# Fitting a minibinder to flagellar FliJ

The target is the flagellar protein FliJ from Pelagerythrobacter marensis, and the binder is a 92-residue helical miniprotein. Every structure and effect described here comes from computational prediction, and real binding may differ.

Target sequence: MSRSRAGSQDLKQLTRLQALRTAREQRKLEDATAAHRKLQDAMKNAEQRHRTASDEAAQALSLNLLDPERMVRLNAILRLCDQAHQQARHDVLRAARREDAARRDWHAADRQRDQLHKRHARLKKKEAEARDTRATLAVIEHLAATSAEER

Starting design: SIYEFLKEIAELVIQLAKGGKEPGFLKQLKKAIKKAEKEKPPTKEEIEAIIAILEFMIQILKSKGKAGGDNAKEAIKLLKEYMKKLKKALKK

Folding the sequences together gives this model.
């Protein structure tokens, strides 16, 4: 009795601790997902700025204004836009990896929570069945004792 | 003059940046570069100016990525080869 109740109480405590771990991992995943989305938006903006700068550079070249000093300045602008876009792509890839890692951690925690929940449910079912068996036996013993006395 | 050939090169670069698929654009680019190479050796100041213009053209072609296709990649290669020769001449 006492040892069985201590085991069930230990499992209940482990389940509670795992639920807290799962909730923590869920919050980390939510943060990683939000960071990834924010960086995807930043990458799209950097891509558009680079495209706009590229179109403007092509237009400047098409006017045949072959002024080397101007070309150096326009090239610097185009390179900065290209660099910003490439950095944004890198940041998105890093954020995607962090989100994937957070998702794996959450899944692992959720699997452990589910396993503990199933173990606790099985233990509670066994306890209920034992109680029902004892109650049934007590009734049978009572009836047997009662019948013997009337005899 | 070398400036006339650079204008021809710039016009071809623009067509290739827009995704020009015709093989004639690359032929014309090779030809224009060859004519520019046959001109009188430019001064060191002229070489520096030409390199700046070529770097700008290369960056424009790179910025078009997939839209430029294989022709843009080949054009970048040709411009880099010419620029390399000019940089070598600058060291003398």
């Amino acid at each position: 009795m006492s040892r069985s109740r201590a085991g069930s109480q230990d499992l209940k405590q482990l389940t509670r601790l795992q639920a807290l771990r799962t909730a923590r991992e869920q919050r980390k995943l939510e943060d990683a997902t939000a960071a990834h989305r924010k960086l995807q938006d930043a990458m799209k903006n950097a891509e558009q700025r680079h495209r706009t700068a590229s179109d403007e550079a092509a237009q400047a070249l098409s006017l045949n204004l072959l002024d080397p000093e101007r070309m150096v300045r326009l090239n610097a602008i185009l390179r900065l836009c290209d660099q910003a876009h490439q950095q944004a792509r890198h940041d998105v890839l890093r954020a995607a990896r962090r989100e994937d890692a957070a998702r794996r951690d959450w899944h692992a925690a959720d699997r452990q929570r589910d396993q503990l929940h199933k173990r606790h449910a099985r233990l509670k079912k066994k306890e209920a069945e034992a109680r029902d068996t004892r109650a049934t036996l007590a009734v049978i013993e009572h009836l047997a004792a009662t019948s013997a006395e009337e005899r | 003059s070398i400036y006339e050939f650079l204008k021809e090169i710039a016009e071809l670069v623009i067509q290739l940046a827009k995704g020009g698929k015709e093989p004639g654009f690359l032929k014309q680019l090779k030809k224009a570069i060859k004519k520019a190479e046959k001109e009188k050796p430019p001064t060191k100041e002229e070489i520096e100016a030409i390199i700046a213009i070529l770097e700008f053209m290369i960056q424009i072609l790179k910025s078009k990525g997939k839209a430029g296709g294989d022709n843009a990649k080949e054009a970048i290669k040709l411009l880099k080869e010419y620029m390399k020769k000019l940089k070598k001449a600058l060291k003398k």

The binder rests its helices 1 and 3 against two target helices and the loop between them. Binder Ala10, Ile14, Phe56, Met57 and Ile60 surround target Leu61, and binder Tyr3, Lys7 and Ile53 meet Leu66 in the target's loop. Farther along helix 3, Ser63 and Lys64 hydrogen-bond to target Ser54, and Lys64 forms a salt bridge with target Asp55.

Each mutant is made from the running best and compared with it. Edits always refer to the binder.

## Helix 3 and its surroundings

Problem: What does Ala67Thr, in helix 3, do to the starting design?

Solution: It is predicted to be beneficial, and the mutant becomes the running best. Neither alanine nor threonine keeps in contact with the target here, so the contacts do not explain the gain.

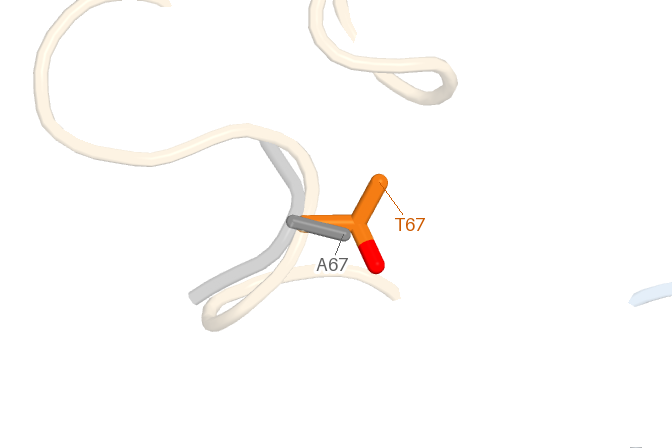
Close-up of Ala67Thr, with no target residue near enough to draw; close-ups show old side chains in gray, new ones in orange and target residues in blue. In every panel, a dashed line is a polar contact in that particular model; a bond that most other predictions lack is treated as absent in the text.

Problem: How do Ile53Leu, Gln59Lys and Ile60Val, all in helix 3, fare together?

Solution: Predicted affinity falls sharply, and the edits are dropped. In the running best, Ile53 lies against target Leu66 and Met71, Gln59 against target Asn75, Leu78 and Arg79, and Ile60 against target Ala57, Ala58 and Leu61. The mutant cannot be placed reliably on the target, and with three interface residues changed, none can be singled out.

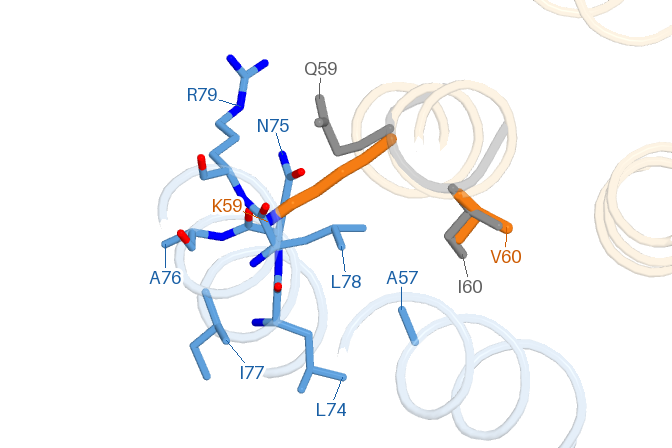
Ile60Val and Gln59Lys laid onto the earlier pose, near target Ala57, Asn75, Leu78 and Arg79.

Problem: What about Gln59Lys with Ala89Leu in helix 4 and Lys92Gln at the chain's end?

Solution: The predicted effect is strongly negative, again with no dependable binding pose, and the mutant is discarded. Of the replaced residues, only Gln59 touches the target. A lysine near target Arg79 may be awkward in this setting, but the distant edits could also disturb the binder's fold.

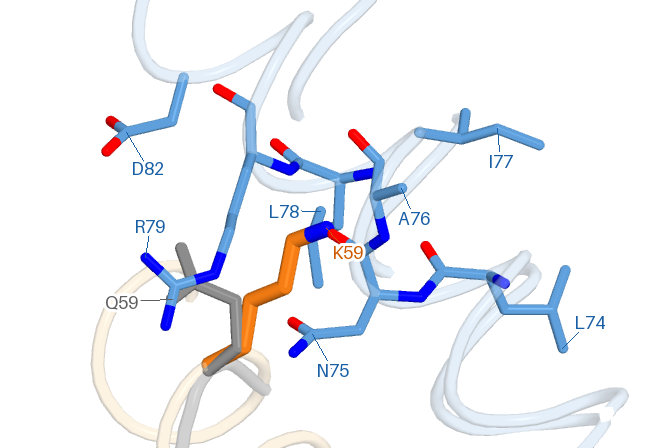
Gln59Lys laid onto the earlier pose, near target Asn75, Leu78, Arg79 and Asp82.

## Helix 1 and outlying positions

Problem: What happens with Lys7Gln, in helix 1?

Solution: It is predicted to be neutral and is not kept. Lysine rests against target Asn64, while glutamine reaches both Asn64 and Leu66. Neither target residue is charged, which may be why the lysine's charge is dispensable.

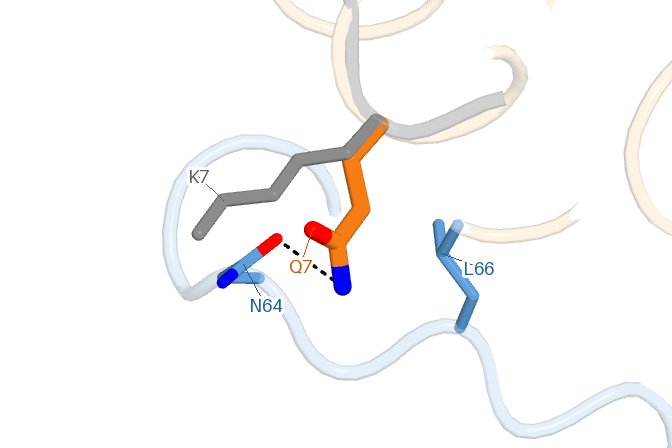
Lys7Gln beside target Asn64 and Leu66.

Problem: Do Phe5Leu and Ala17Ile in helix 1, with Gly68Ala in helix 3, make a difference?

Solution: They are predicted to be harmless but bring no gain, so the running best stands. None of these positions engages the target before or after, and the binder appears to accommodate the changes in size.

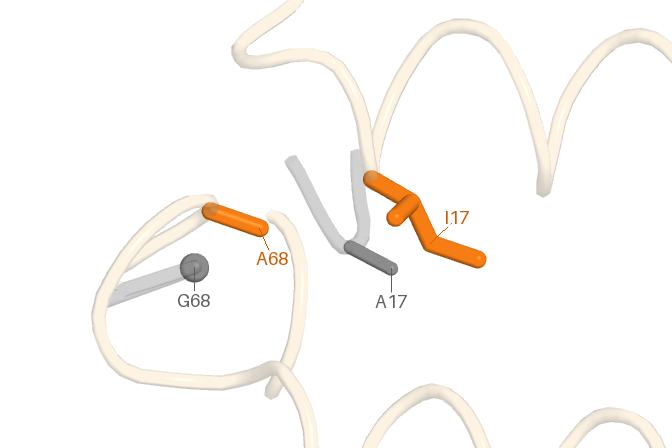
Ala17Ile and Gly68Ala, with no target residue close enough to show.

## The binding face of helix 3

Problem: What comes of combining Ala52Asn, Ile53Leu and Ile60Val in helix 3?

Solution: The combination is predicted to diminish binding greatly and is set aside. Ala52 only grazes target Pro68 and Val72, whereas the two isoleucines cover the hydrophobic patch around target Leu61, Leu66 and Met71. No reliable pose emerges. Reshaping both isoleucines may spoil that fit, though neither edit is tested alone.

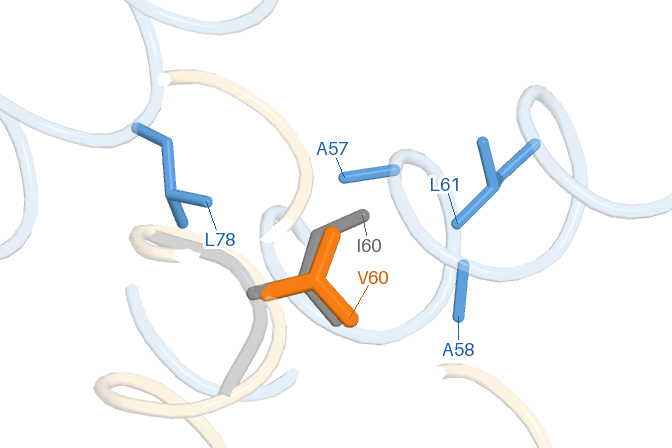
Ile60Val laid onto the earlier pose, facing target Ala57, Ala58, Leu61 and Leu78.

Problem: How does Ala52Asn fare with Phe56Val, also in helix 3, and Pro42Lys in a loop?

Solution: Predicted affinity rises, and all three edits enter the running best. Asn52 now lies against target Val72 and hydrogen-bonds to target Asn75, a partner well suited to its amide. Phe56 had spread over target Ala57, Leu61, Met71, Leu74 and Asn75, while the smaller valine meets Leu61, Asn75 and Leu78. Position 42 stays clear of the target.

The binder also shifts. Its Glu55 gains a hydrogen bond to target Asn75, its Lys7 moves from target Asn64 to Leu65, its Ile14 trades target Leu61 for Ala58, and its Ala49 leaves target Pro68. Removing the ring may let helix 3 settle where these hydrogen bonds can form, but the credit belongs to the set.

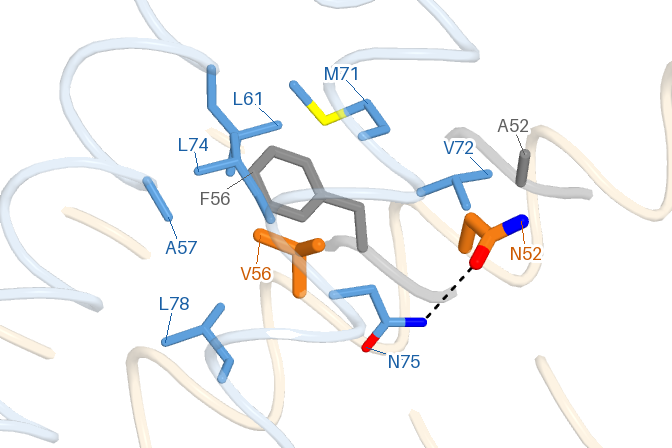
Phe56Val and Ala52Asn near target Leu61, Met71, Val72, Asn75 and Leu78.

Problem: What is the effect of Lys7Glu in helix 1 with Glu55Tyr and Ser63Trp in helix 3?

Solution: The mutant is predicted to be deleterious and is not kept. Glu7 touches target Asn64 instead of Leu65. Tyr55 leans on target Asn75, Leu78 and Arg79 but lacks the glutamate's hydrogen bond to Asn75. Trp63 reaches target Glu47, His50 and His85, exchanging the serine's hydrogen bond to Ser54 for one to His50. Binder Gln59 also loses its hydrogen bond to target Asp82. The added aromatic surface may not make up for the lost polar pairings.

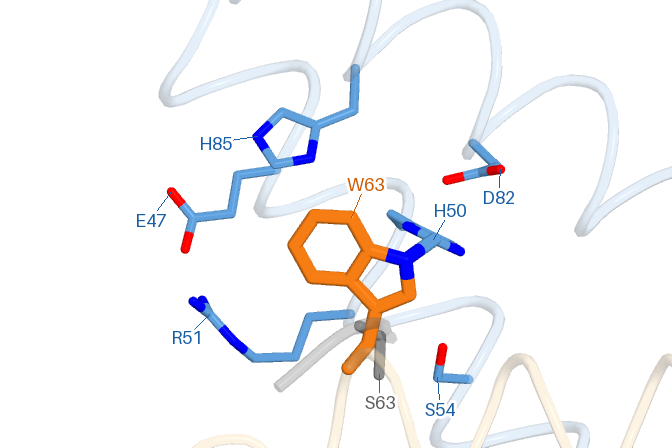
Ser63Trp among target Glu47, His50, Ser54 and His85.

Problem: What do Gln59Lys and Ile60Val do now, alongside Glu11Lys in helix 1?

Solution: They are predicted to boost binding, and this mutant takes over as the running best. Gln59 had hydrogen-bonded to target His50 and Asp82. Lys59 bonds to target Asn75 instead and stays against Leu78, despite the nearby positive charge of Arg79. Val60 keeps target Ala57 and Ala58 and swaps Ser54 for Leu61, a better match for a hydrophobic side chain. Lys11 just brushes target Asn64, which the glutamate did not reach.

Binder Lys7, Ile14 and Ala49 regain target Asn64, Leu61 and Pro68, respectively, while binder Lys62 loses a salt bridge to target Asp82. Both helix 3 edits appeared earlier in much poorer mutants, so their value seems to depend on their companions, perhaps Asn52 and Val56.

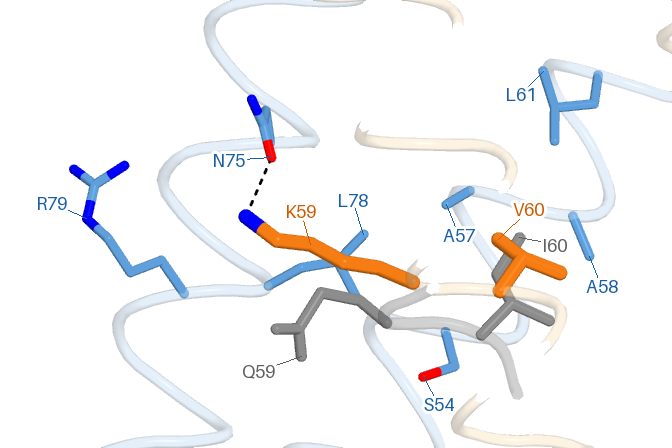
Gln59Lys and Ile60Val facing target Ala57, Ala58, Leu61, Asn75, Leu78 and Arg79.

## Around target Pro68 and the binder's outer surface

Problem: How does the design respond to Ala32Thr in helix 2, Ala49Gln in helix 3 and Lys84Ala in helix 4?

Solution: Predicted affinity holds steady, and the edits are left behind. Glutamine at 49 touches target Pro68 just as alanine does, and the other two positions remain out of contact.

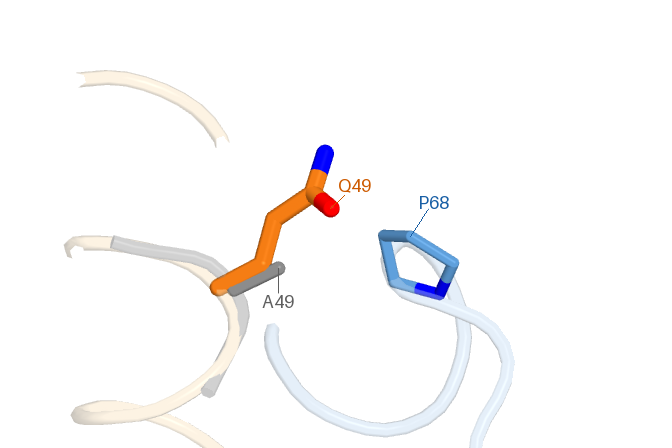
Ala49Gln next to target Pro68.

Problem: Does Thr43Asp, in a binder loop, matter?

Solution: The edit is predicted to be neutral and is not adopted. Neither residue holds a contact with the target, so the new negative charge has no evident partner there.

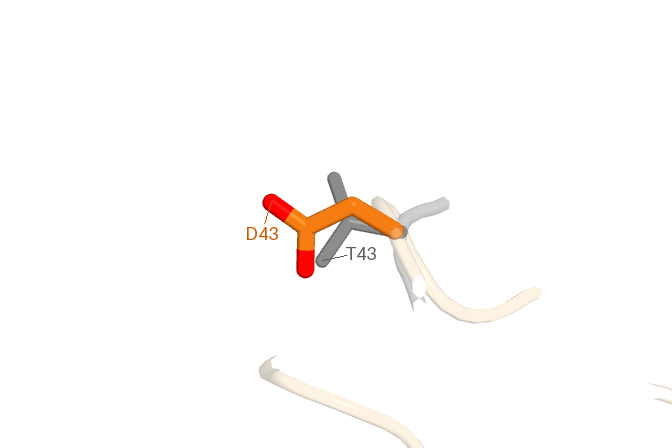
Thr43Asp, with no target residue within drawing range.

Problem: What follows from Phe25Tyr in helix 2 with Glu48Arg and Ile53Leu in helix 3?

Solution: The set is predicted to be very harmful and is dropped. It yields no trustworthy pose, and of the replaced residues only Ile53 touches the target, at Leu66 and Met71. Every mutant carrying Ile53Leu has fared far worse, which suggests that isoleucine's branching close to the backbone suits this spot, although other edits always accompany the change.

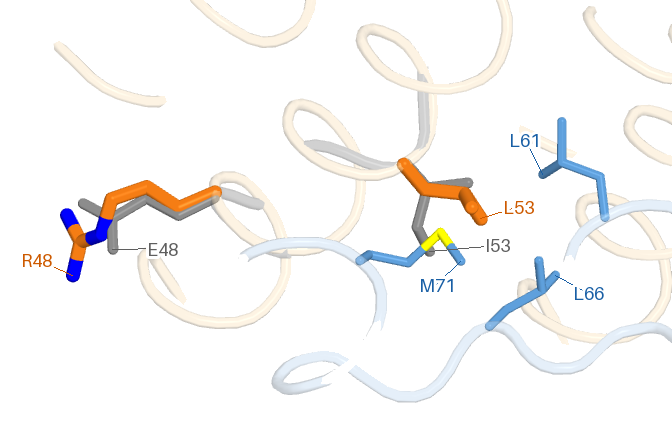
Ile53Leu and Glu48Arg laid onto the earlier pose, with target Leu61, Leu66 and Met71.

## Helix 1 and the target's loop

Problem: What do Lys7His, Lys11Met and Ile14Leu do together in helix 1?

Solution: The predicted effect is strongly negative, so the running best is unchanged. The binder moves, and His7 leaves the lysine's partner, target Asn64, to hydrogen-bond to the backbone of target Leu66 and touch Asp67, Pro68 and Met71. Met11, like the lysine, only skims target Asn64. Ile14 had covered target Ala58, Leu61 and Ser62, but Leu14 meets Ser62 and Asn64. Losing that hydrophobic contact may outweigh what the histidine adds.

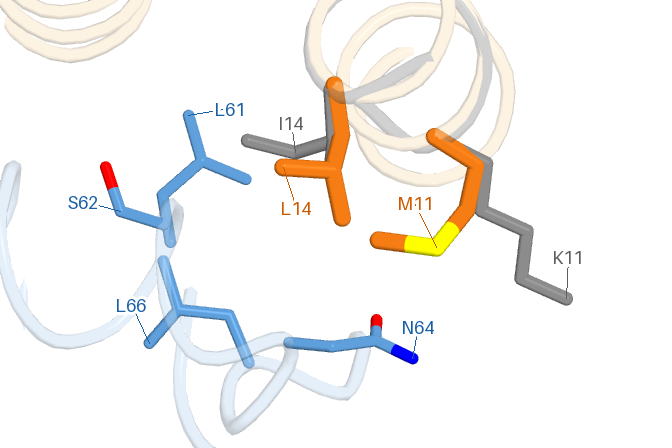
Ile14Leu and Lys11Met near target Leu61, Ser62, Asn64 and Leu66, with the old binder laid onto the new pose.

Problem: How about Tyr3Trp in helix 1, Gly19His in a loop and Glu74Gln in helix 4?

Solution: These edits are predicted to be harmless, with no advantage, and are not retained. Tryptophan makes the same glancing contact with target Leu66 as tyrosine, so the larger ring seems to find nothing more to cover. Positions 19 and 74 stay off the interface.

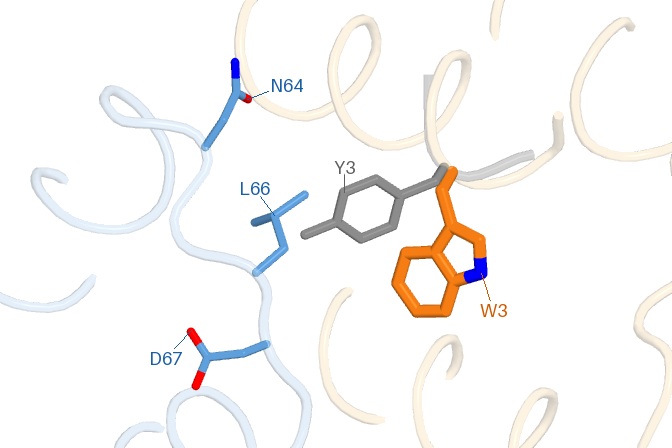
Tyr3Trp near target Asn64, Leu66 and Asp67.

## Along helix 3 and around target Leu61

Problem: What does Ala49Gln do by itself in helix 3?

Solution: Predicted affinity is essentially unchanged, and alanine stays. Both side chains meet target Pro68, whose ring offers no hydrogen-bonding partner for the glutamine's amide.

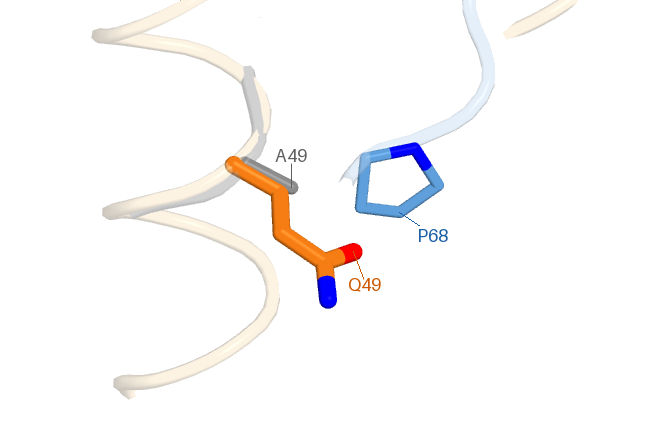
Ala49Gln alone, beside target Pro68.

Problem: What results from Asn52Gly, Val56Phe and Lys59Gln in helix 3?

Solution: Predicted affinity falls steeply, no credible pose remains, and the edits are discarded. In the running best, Asn52 hydrogen-bonds to target Asn75 and the backbone of target Met71, Val56 nestles against target Leu61, Met71 and Asn75, and Lys59 also bonds to Asn75. Glycine has no side chain to make such bonds and tends to weaken helices. Phe56 and Gln59 are both compatible with the starting pose, so the trouble probably lies with the glycine or the combination.

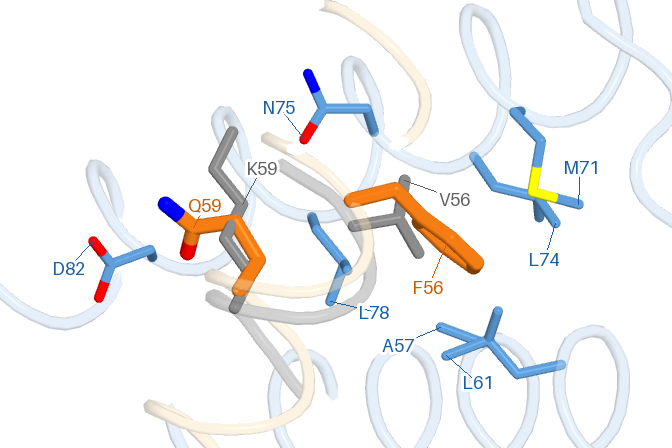
Val56Phe and Lys59Gln near target Leu61, Met71, Asn75 and Leu78.

Problem: How do Tyr3Phe and Ile14Leu in helix 1 fare with Val60Ala in helix 3?

Solution: They are predicted to be highly deleterious and are not carried forward. The mutant has no convincing placement on the target. Tyr3 only grazes target Leu66, but Ile14 and Val60 both cover target Ala58 and Leu61. Reshaping one and shortening the other plausibly leaves a gap, though their separate effects are unknown.

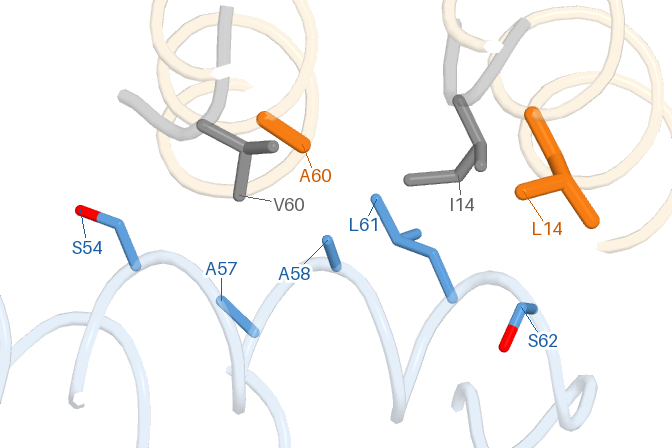
Ile14Leu and Val60Ala near target Ala57, Ala58, Leu61 and Ser62.

## The final design

The best design overall carries Glu11Lys, Pro42Lys, Ala52Asn, Phe56Val, Gln59Lys, Ile60Val and Ala67Thr. It is predicted to bind far better than the starting design, and its interface is modelled with confidence.

Final sequence: SIYEFLKEIAKLVIQLAKGGKEPGFLKQLKKAIKKAEKEKPKTKEEIEAIINILEVMIKVLKSKGKTGGDNAKEAIKLLKEYMKKLKKALKK

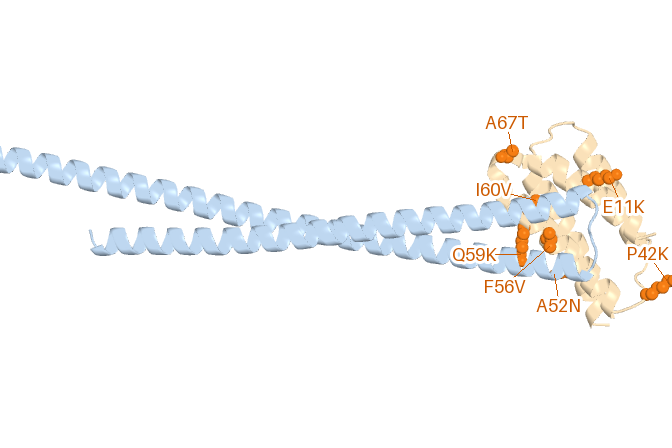
The whole final complex, with the target in pale blue, the binder in pale orange and the side chains that differ from the start as orange spheres.

## What this target wants

The predictions favor a snug hydrophobic cover over target Leu61 and nearby Ala57, Ala58, Leu66 and Met71. Binder Ala10, Ile14, Ile53, Val56, Met57 and Val60 supply it, with isoleucine preferred at 14 and 53 and compact valines serving at 56 and 60.

Beside this patch, they favor hydrogen-bonding side chains around target Asn75, namely binder Asn52, Glu55 and Lys59, although the lysine appears to depend on its setting. At the end of the site, binder Ser63 bonds to target Ser54 and binder Lys64 pairs with target Asp55. Thr67 helps for reasons the contacts leave open, and binder positions 3 and 49 tolerate larger residues without gain.

The predictions argue against leucine at binder position 14 or 53, alanine at 60, glycine at 52 and bulky aromatics at 55 and 63. Each of these appears only alongside other edits, so they are suspects rather than established causes.